User: The target is a MIP18 family-like domain-containing protein from Furfurilactobacillus: MDELDQVSIYNSTITRVMECLSHVVDPELGVDVINLGLIYDVKINDRNCDIEMTLTNMGCPCANELVANVKRVVRTLYELDNVTVNLVSTPVWTRERMTRIARISLGV

The starting nanobody, numbered sequentially, is: QVQLQESGGGLVQAGGSLRLSCAASGRTFAKQGMGWFRQAPGKEREFVATILPVGGTTYYTDSVKGRFTISRDNAKNTVYLQMNSLKPDDTAVYYCAASRLINGDSPRPSDYAYWGQGTQVTVSS

A model of the two together, with the target as the first chain:
Amino acid sequence: MDELDQVSIYNSTITRVMECLSHVVDPELGVDVINLGLIYDVKINDRNCDIEMTLTNMGCPCANELVANVKRVVRTLYELDNVTVNLVSTPVWTRERMTRIARISLGV
Amino acid sequence: QVQLQESGGGLVQAGGSLRLSCAASGRTFAKQGMGWFRQAPGKEREFVATILPVGGTTYYTDSVKGRFTISRDNAKNTVYLQMNSLKPDDTAVYYCAASRLINGDSPRPSDYAYWGQGTQVTVSS
């Protein structure tokens, strides 16, 4: 397997992680974490996936459930052995991070 | 160093078609929103189209809807713009850009952190 195939596999795995994350819905807003802009970064090193994410409100009681759901959906990928989620409060989430579809859906 | 490299521009008659390509190197943009912008002489750079990494969701400026199609191949770190039914008003330098944010689809140039050098598209009447 040459270097171009390895880059292609890496990019394809990133795409699949992002697709998995698009199925995780914020229970208060009814919009998925990708369209809300809650996922700040996704990094893959070997078979380890590190996800940096935030919440629309850091006081949300749903935080533990949301993080658990993020881990659960990404762990379904056979390319990965470990998934780590780092919940961060900085930079502060703002509505500017939402996609156009999310903004329309929420009336903002 | 990160590079975005456009290709496929040129001279075409009105009503014709061109396909622009944007190859990215130096890092993956598979998680980033990608866009095309254009700038005609004496005008500000304007939004043409964006495409999100998830679901292939696209947005277009009104003047190109139905004529232009943005697409991407995340595995190859490449973005395309198929331009059909070209008009003289489409004459501009076309730029590929990568969003500052993961999964961003902003029409504002200031929300894009990486830019190509541009490719000239000239549509003759």

Model: All structures and binding outcomes here are computed predictions, not measurements.

User: Binder Tyr59, in CDR2, packs against target Arg100. Would Tyr59→Gly help or hurt?

Model: It is predicted to hurt, so the starting design remains the running best. Glycine hardly reaches target Arg100, probably missing the broad surface a ring offers arginine.

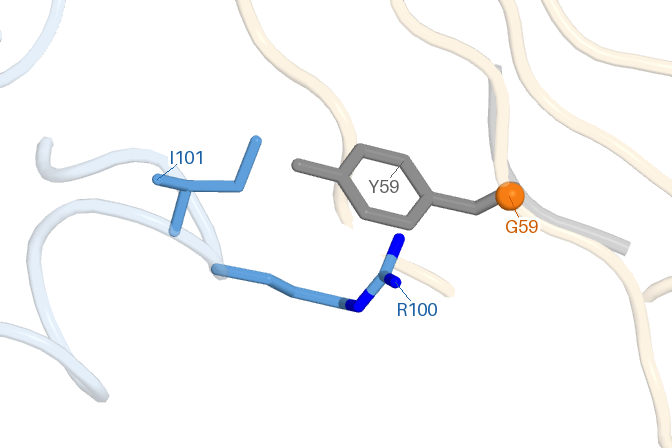
Tyr59→Gly near target Arg100 and Ile101, with the old side chain gray, the new orange and target residues blue. In every panel, a dashed line is a polar contact in that particular model; only those that persist from model to model count as bonds in the text.

User: In CDR3, Asp105 touches target Thr99 and Arg100 and hydrogen-bonds to the latter's backbone. How does Asp105→Gln rank against the running best?

Model: The running best is predicted to bind more strongly. Glutamine keeps the hydrogen bond but loses the packing, suggesting that a short, acidic side chain fits better beside the arginine.

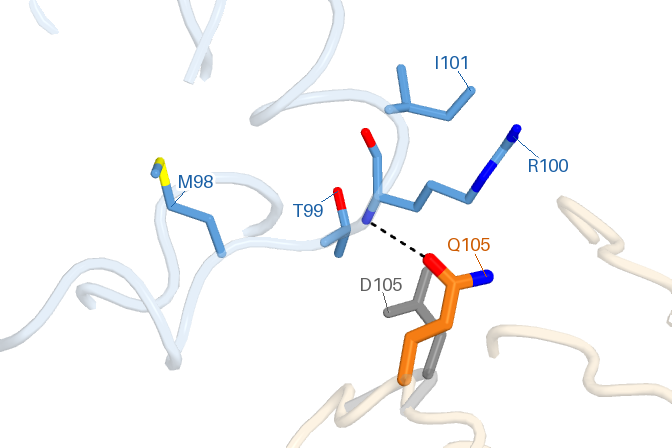
Asp105→Gln beside target Thr99 and Arg100.

User: CDR1's Lys31 touches target Met18, forms a salt bridge with Asp41 and bonds to Val42's backbone. Binder Thr57 has no steady contact. Does Lys31→Leu/Thr57→Lys/Asp105→Asn bind more tightly?

Model: No, far less tightly, by prediction. Leu31 trades its polar bonds for packing on target Ile14, Met18 and Val42. Lys57 reaches target Ile101, while Asn105 only grazes Arg100. Lost polar contacts may matter, but no single substitution can be blamed.

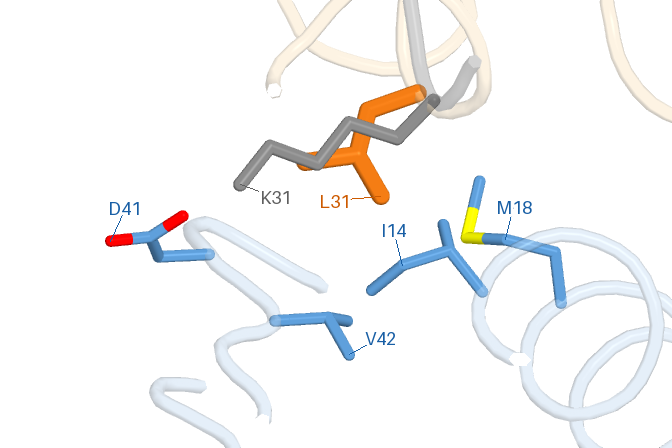
Lys31→Leu among target Ile14, Met18, Asp41 and Val42.

User: Thr28 touches target Tyr10 and bonds to Asn11, Val54 lies against target Met18 and Glu19, and Gly55 brushes that glutamate. What's the verdict on Thr28→Ala/Val54→Phe/Gly55→Ser/Tyr59→Gly?

Model: Unfavorable: weaker predicted binding. Phe54 additionally reaches target Ser22, but Ala28, Ser55 and Gly59 make little contact. Tyr59→Gly hurts alone and may account for this.

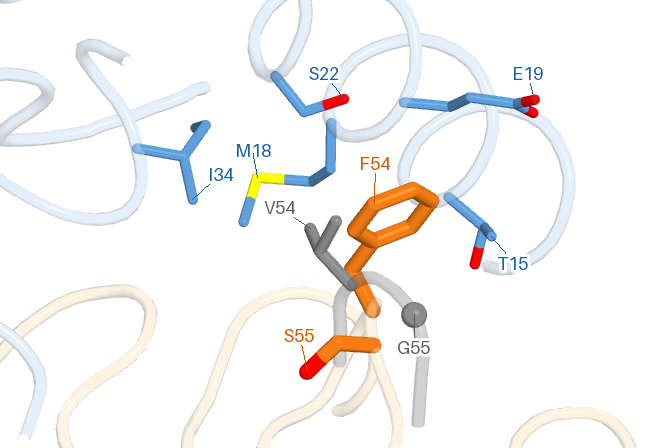
Val54→Phe/Gly55→Ser near target Met18, Glu19 and Ser22.

User: Would Thr28→Glu, at that contact with target Tyr10 and Asn11, help or hurt?

Model: Neither, really, in the prediction, so it isn't kept. Glu28 loses both contacts and sits near the like-charged target Asp41. Binder Arg27 and Asn77 pick up Tyr10 and Asn11, perhaps compensating.

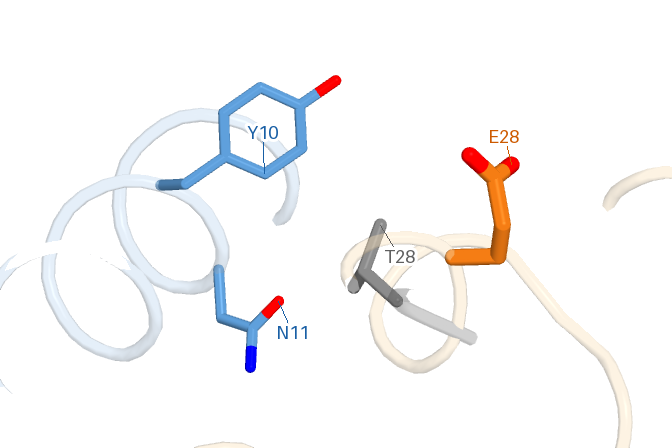
Thr28→Glu near target Tyr10 and Asn11.

User: Ala30, in CDR1, rests on target Asn11 and Ile14. Which binds more strongly, Ala30→Gly or the running best?

Model: The variant is predicted to, and becomes the running best. Gly30's backbone hydrogen-bonds to target Asn11 and Thr15, Gly26's backbone also bonds to Asn11, and Arg27 packs on target Val7 and Tyr10. Removing the methyl probably lets the loop settle against this helix.

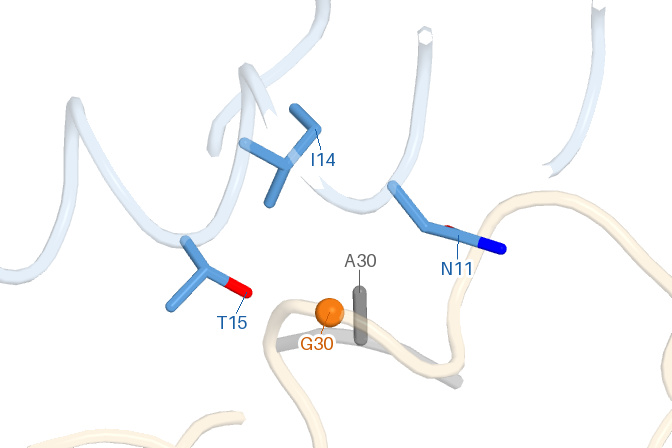
Ala30→Gly beside target Asn11, Ile14 and Thr15.

User: Gly26 now bonds to target Asn11, Asn103 touches target Met18 and Ile34, and Tyr59 and Asp105 hold target Arg100. Does Gly26→Asp/Tyr59→Thr/Asn103→Asp/Asp105→Glu bind more tightly?

Model: No, predicted binding is far weaker, with no reliable pose to read contacts from. Changing both partners of target Arg100 is one possible cause.

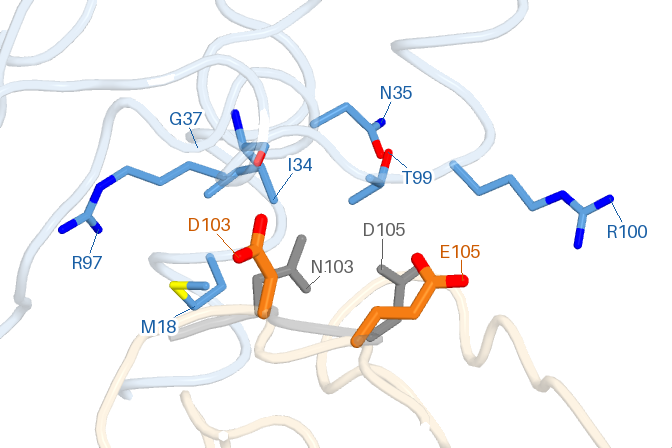
Asn103→Asp/Asp105→Glu near target Ile34, Thr99 and Arg100.

User: Arg27 lies against target Val7 and Tyr10. What's the verdict on Arg27→Lys?

Model: Indifferent: no real predicted change, and the running best stays. Lysine keeps only Tyr10, so the Val7 contact seems dispensable.

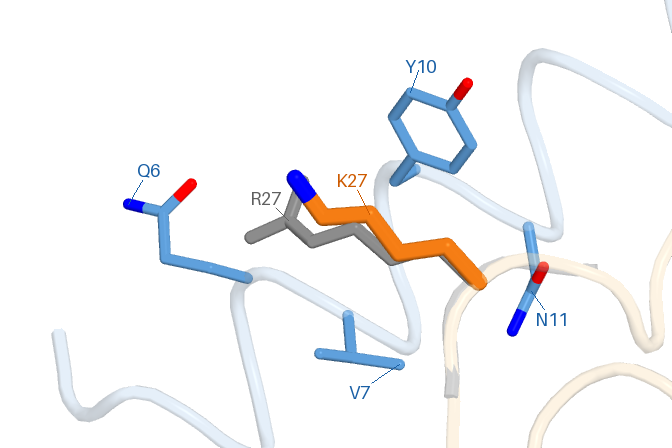
Arg27→Lys beside target Val7 and Tyr10.

User: Binder Leu52 touches target Thr99, and binder Leu101 touches target Arg97. With Gly26 and Asn103 placed as before, would Gly26→Phe/Leu52→Tyr/Leu101→Gln/Asn103→Ser help or hurt?

Model: It is predicted to hurt considerably. Tyr52 and Gln101 add hydrogen bonds to their existing partners, but Phe26 loses the bond to target Asn11 and Ser103 only skims target Ile34. The new bonds apparently don't offset the losses.

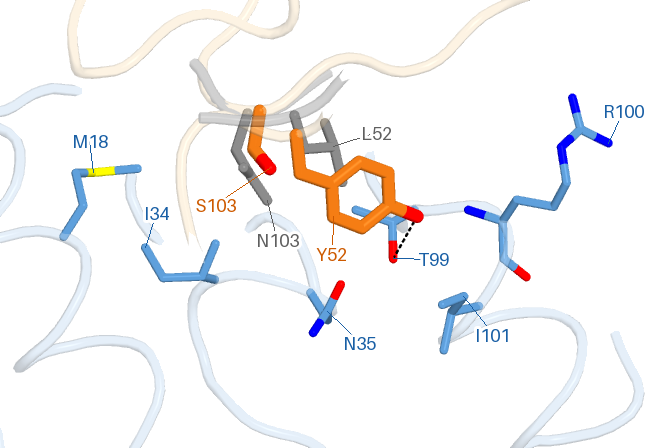
Leu52→Tyr/Asn103→Ser near target Ile34 and Thr99.

User: Gly30 bonds to target Asn11 and Thr15, Lys31 contacts target Ile14, Met18, Asp41 and Val42, and Asn103 meets target Met18 and Ile34. How does Gly30→Ala/Lys31→Ala/Asn103→Ser rank?

Model: Below the running best in predicted binding. Ala30 swaps backbone bonds for packing, Ala31 keeps only target Met18, and Ser103 makes glancing contacts. Undoing the helpful glycine plausibly contributes.

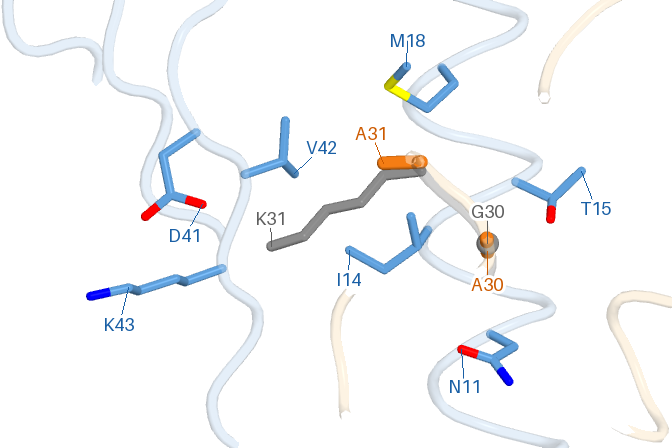
Gly30→Ala/Lys31→Ala near target Asn11, Met18 and Asp41.

User: Pro53 grazes target Thr15, and Val54 sits on target Met18 and Glu19. Changing those two CDR1 residues too, does Gly30→Ser/Lys31→Ala/Pro53→Leu/Val54→Ile bind more tightly?

Model: No, much less tightly, as modelled. Ile54 keeps valine's contacts, but Ser30 loses the backbone bonds, Ala31 has no stable partner and Leu53 just brushes target Met18. CDR1 seems to lose its grip.

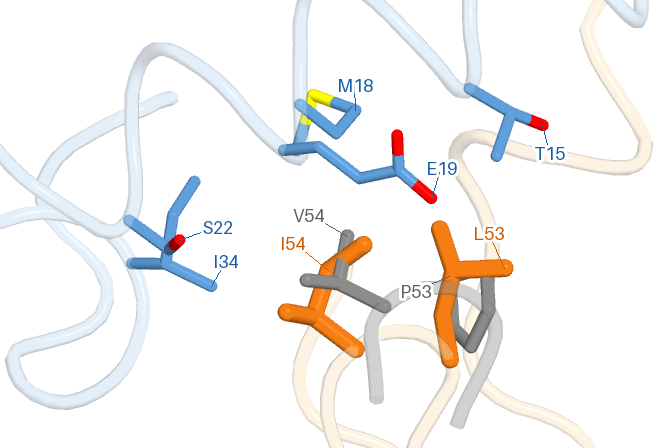
Pro53→Leu/Val54→Ile near target Thr15, Met18 and Glu19.

User: What's the verdict on Pro53→Thr alone, at that light contact with target Thr15?

Model: Unfavorable: weaker predicted binding. Thr53 makes no steady contact, and binder Asn103 leaves target Met18. Contacts explain little here; proline's rigid ring may shape CDR2.

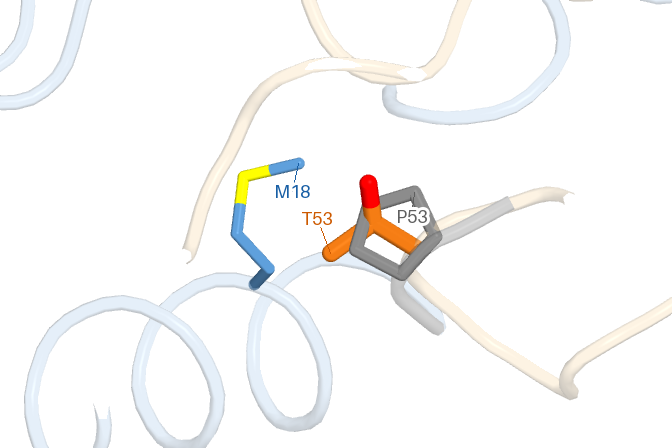
Pro53→Thr near target Met18.

User: Arg27 touches target Val7 and Tyr10, Thr57 grazes target Ile101, and Asp105 meets target Thr99 and Arg100. Would Arg27→Leu/Thr57→Trp/Asp105→Tyr help or hurt?

Model: The prediction is that it hurts badly, leaving no dependable pose. A bulky ring may not fit aspartate's place, though that change isn't isolated.

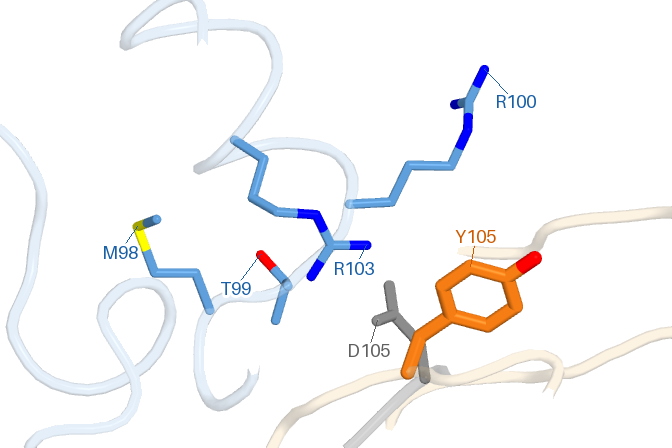
Asp105→Tyr, overlaid on the earlier design's pose, near target Thr99 and Arg100.

User: Phe29's backbone bonds to target Asn11, while Tyr59 and Asp105 contact target Arg100. Rank Phe29→Ala/Tyr59→Trp/Asp105→Tyr against the running best.

Model: The running best is predicted to be far stronger. Again the pose is uncertain, and again Asp105→Tyr is present, which is suggestive but not conclusive.

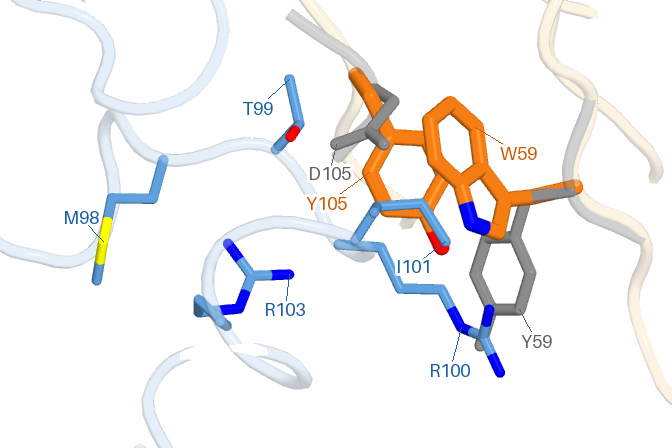
Tyr59→Trp/Asp105→Tyr, overlaid on the earlier design's pose, near target Arg100 and Ile101.

User: Thr28's backbone now bonds to target Asn11, Val54 touches target Met18 and Glu19, and Thr57 skims target Ile101. Does Thr28→Gly/Val54→Ile/Thr57→Tyr bind more tightly?

Model: Yes, by prediction, and all three carry forward. Gly28 and Ile54 preserve the old contacts, while Tyr57 packs against target Ile101. Covering that hydrophobic side chain may help, although the credit can't be divided.

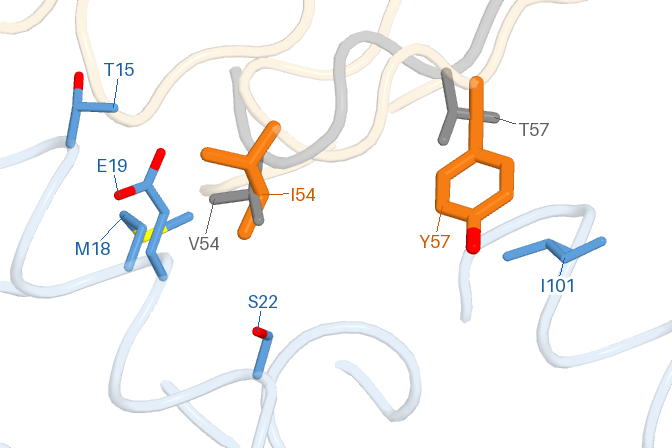
Val54→Ile/Thr57→Tyr near target Met18, Glu19 and Ile101.

User: Gly26 bonds to target Asn11, Arg27 touches target Val7 and Tyr10, Lys31 retains its contacts, including the salt bridge to target Asp41, and Leu101 meets target Arg97. What's the verdict on Gly26→Phe/Arg27→Lys/Lys31→Ala/Leu101→Pro?

Model: Favorable: stronger predicted binding, making this the running best. Phe26 keeps the backbone bond, Lys27 keeps Tyr10, Ala31 touches only target Met18, and Pro101 has no steady contact. Framework Asn77 gains a bond to target Ser8, while Gly30 loses its bond to target Thr15. These contacts don't explain the gain, but the salt bridge appears dispensable here.

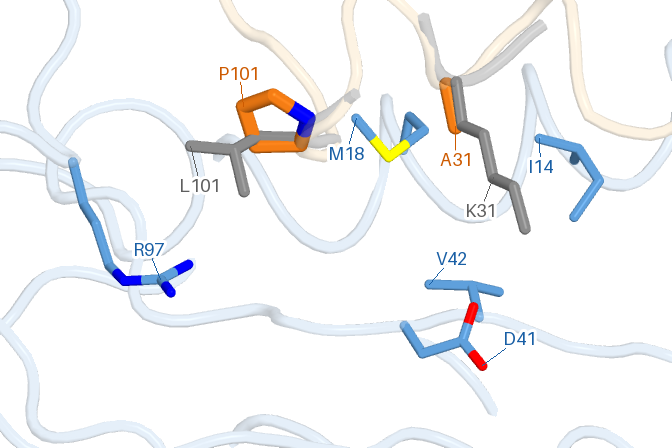
Lys31→Ala/Leu101→Pro near target Met18, Asp41 and Arg97.

User: Lys27 packs on target Tyr10, Gly30 lightly touches the same helix, and CDR3's Arg108 grazes target Glu96. Would Lys27→Leu/Gly30→Arg/Arg108→Phe help or hurt?

Model: It is predicted to hurt greatly. Leu27 packs on target Val7 and Tyr10, Arg30 on Asn11 and Phe108 on Glu96. But the binder shifts: Phe26 loses its bond to target Asn11, and Ala31 and Ile54 leave target Met18. Arginine may be too large for position 30.

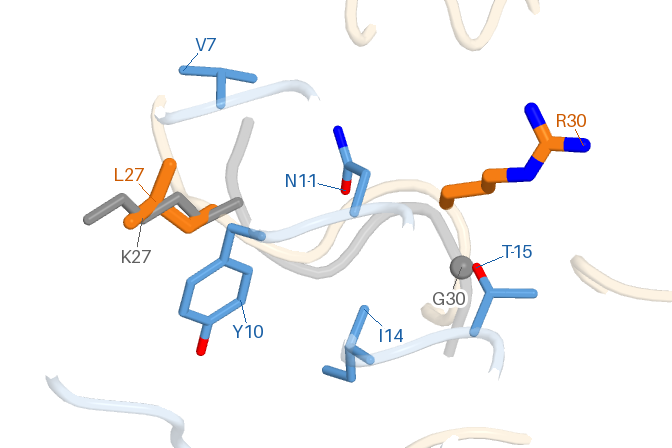
Lys27→Leu/Gly30→Arg near target Val7, Tyr10 and Asn11.

User: Which design is best overall, and what does this target want?

Model: The best carries Gly26→Phe/Arg27→Lys/Thr28→Gly/Ala30→Gly/Lys31→Ala/Val54→Ile/Thr57→Tyr/Leu101→Pro and is predicted to bind far better than the start: QVQLQESGGGLVQAGGSLRLSCAASFKGFGAQGMGWFRQAPGKEREFVATILPIGGYTYYTDSVKGRFTISRDNAKNTVYLQMNSLKPDDTAVYYCAASRPINGDSPRPSDYAYWGQGTQVTVSS

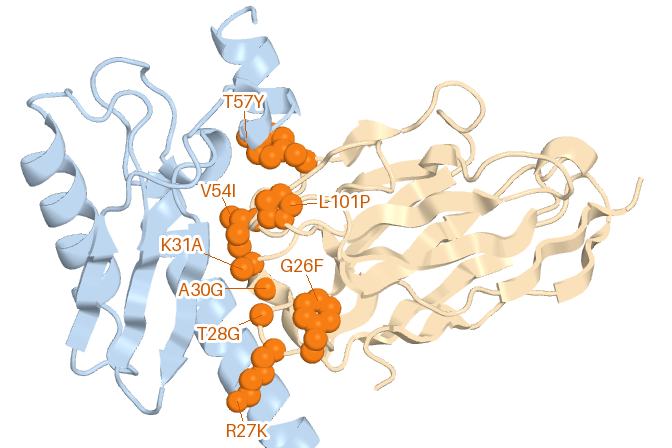
The final complex, with the target pale blue, the binder pale orange and side chains that differ from the start as orange spheres.

The predictions favor a CDR1 lying close to the target helix, with glycine at 30 and the backbones of 26, 28 and 29 bonding to target Asn11, supported by framework Asn77. Arginine or lysine at 27 covers target Tyr10. Target Met18 takes nonpolar packing from binder Ala31, Ile54 and Ile102, and binder Asn103 holds target Ile34.

Along target Thr99, Arg100 and Ile101, they favor binder Leu52, tyrosines at 57 and 59, and the short, acidic Asp105. The clearest things to avoid, each predicted to weaken binding alone, are alanine at 30, threonine for Pro53, glycine for Tyr59 and glutamine for Asp105. Every other replacement at these positions also fares worse, though only alongside other substitutions.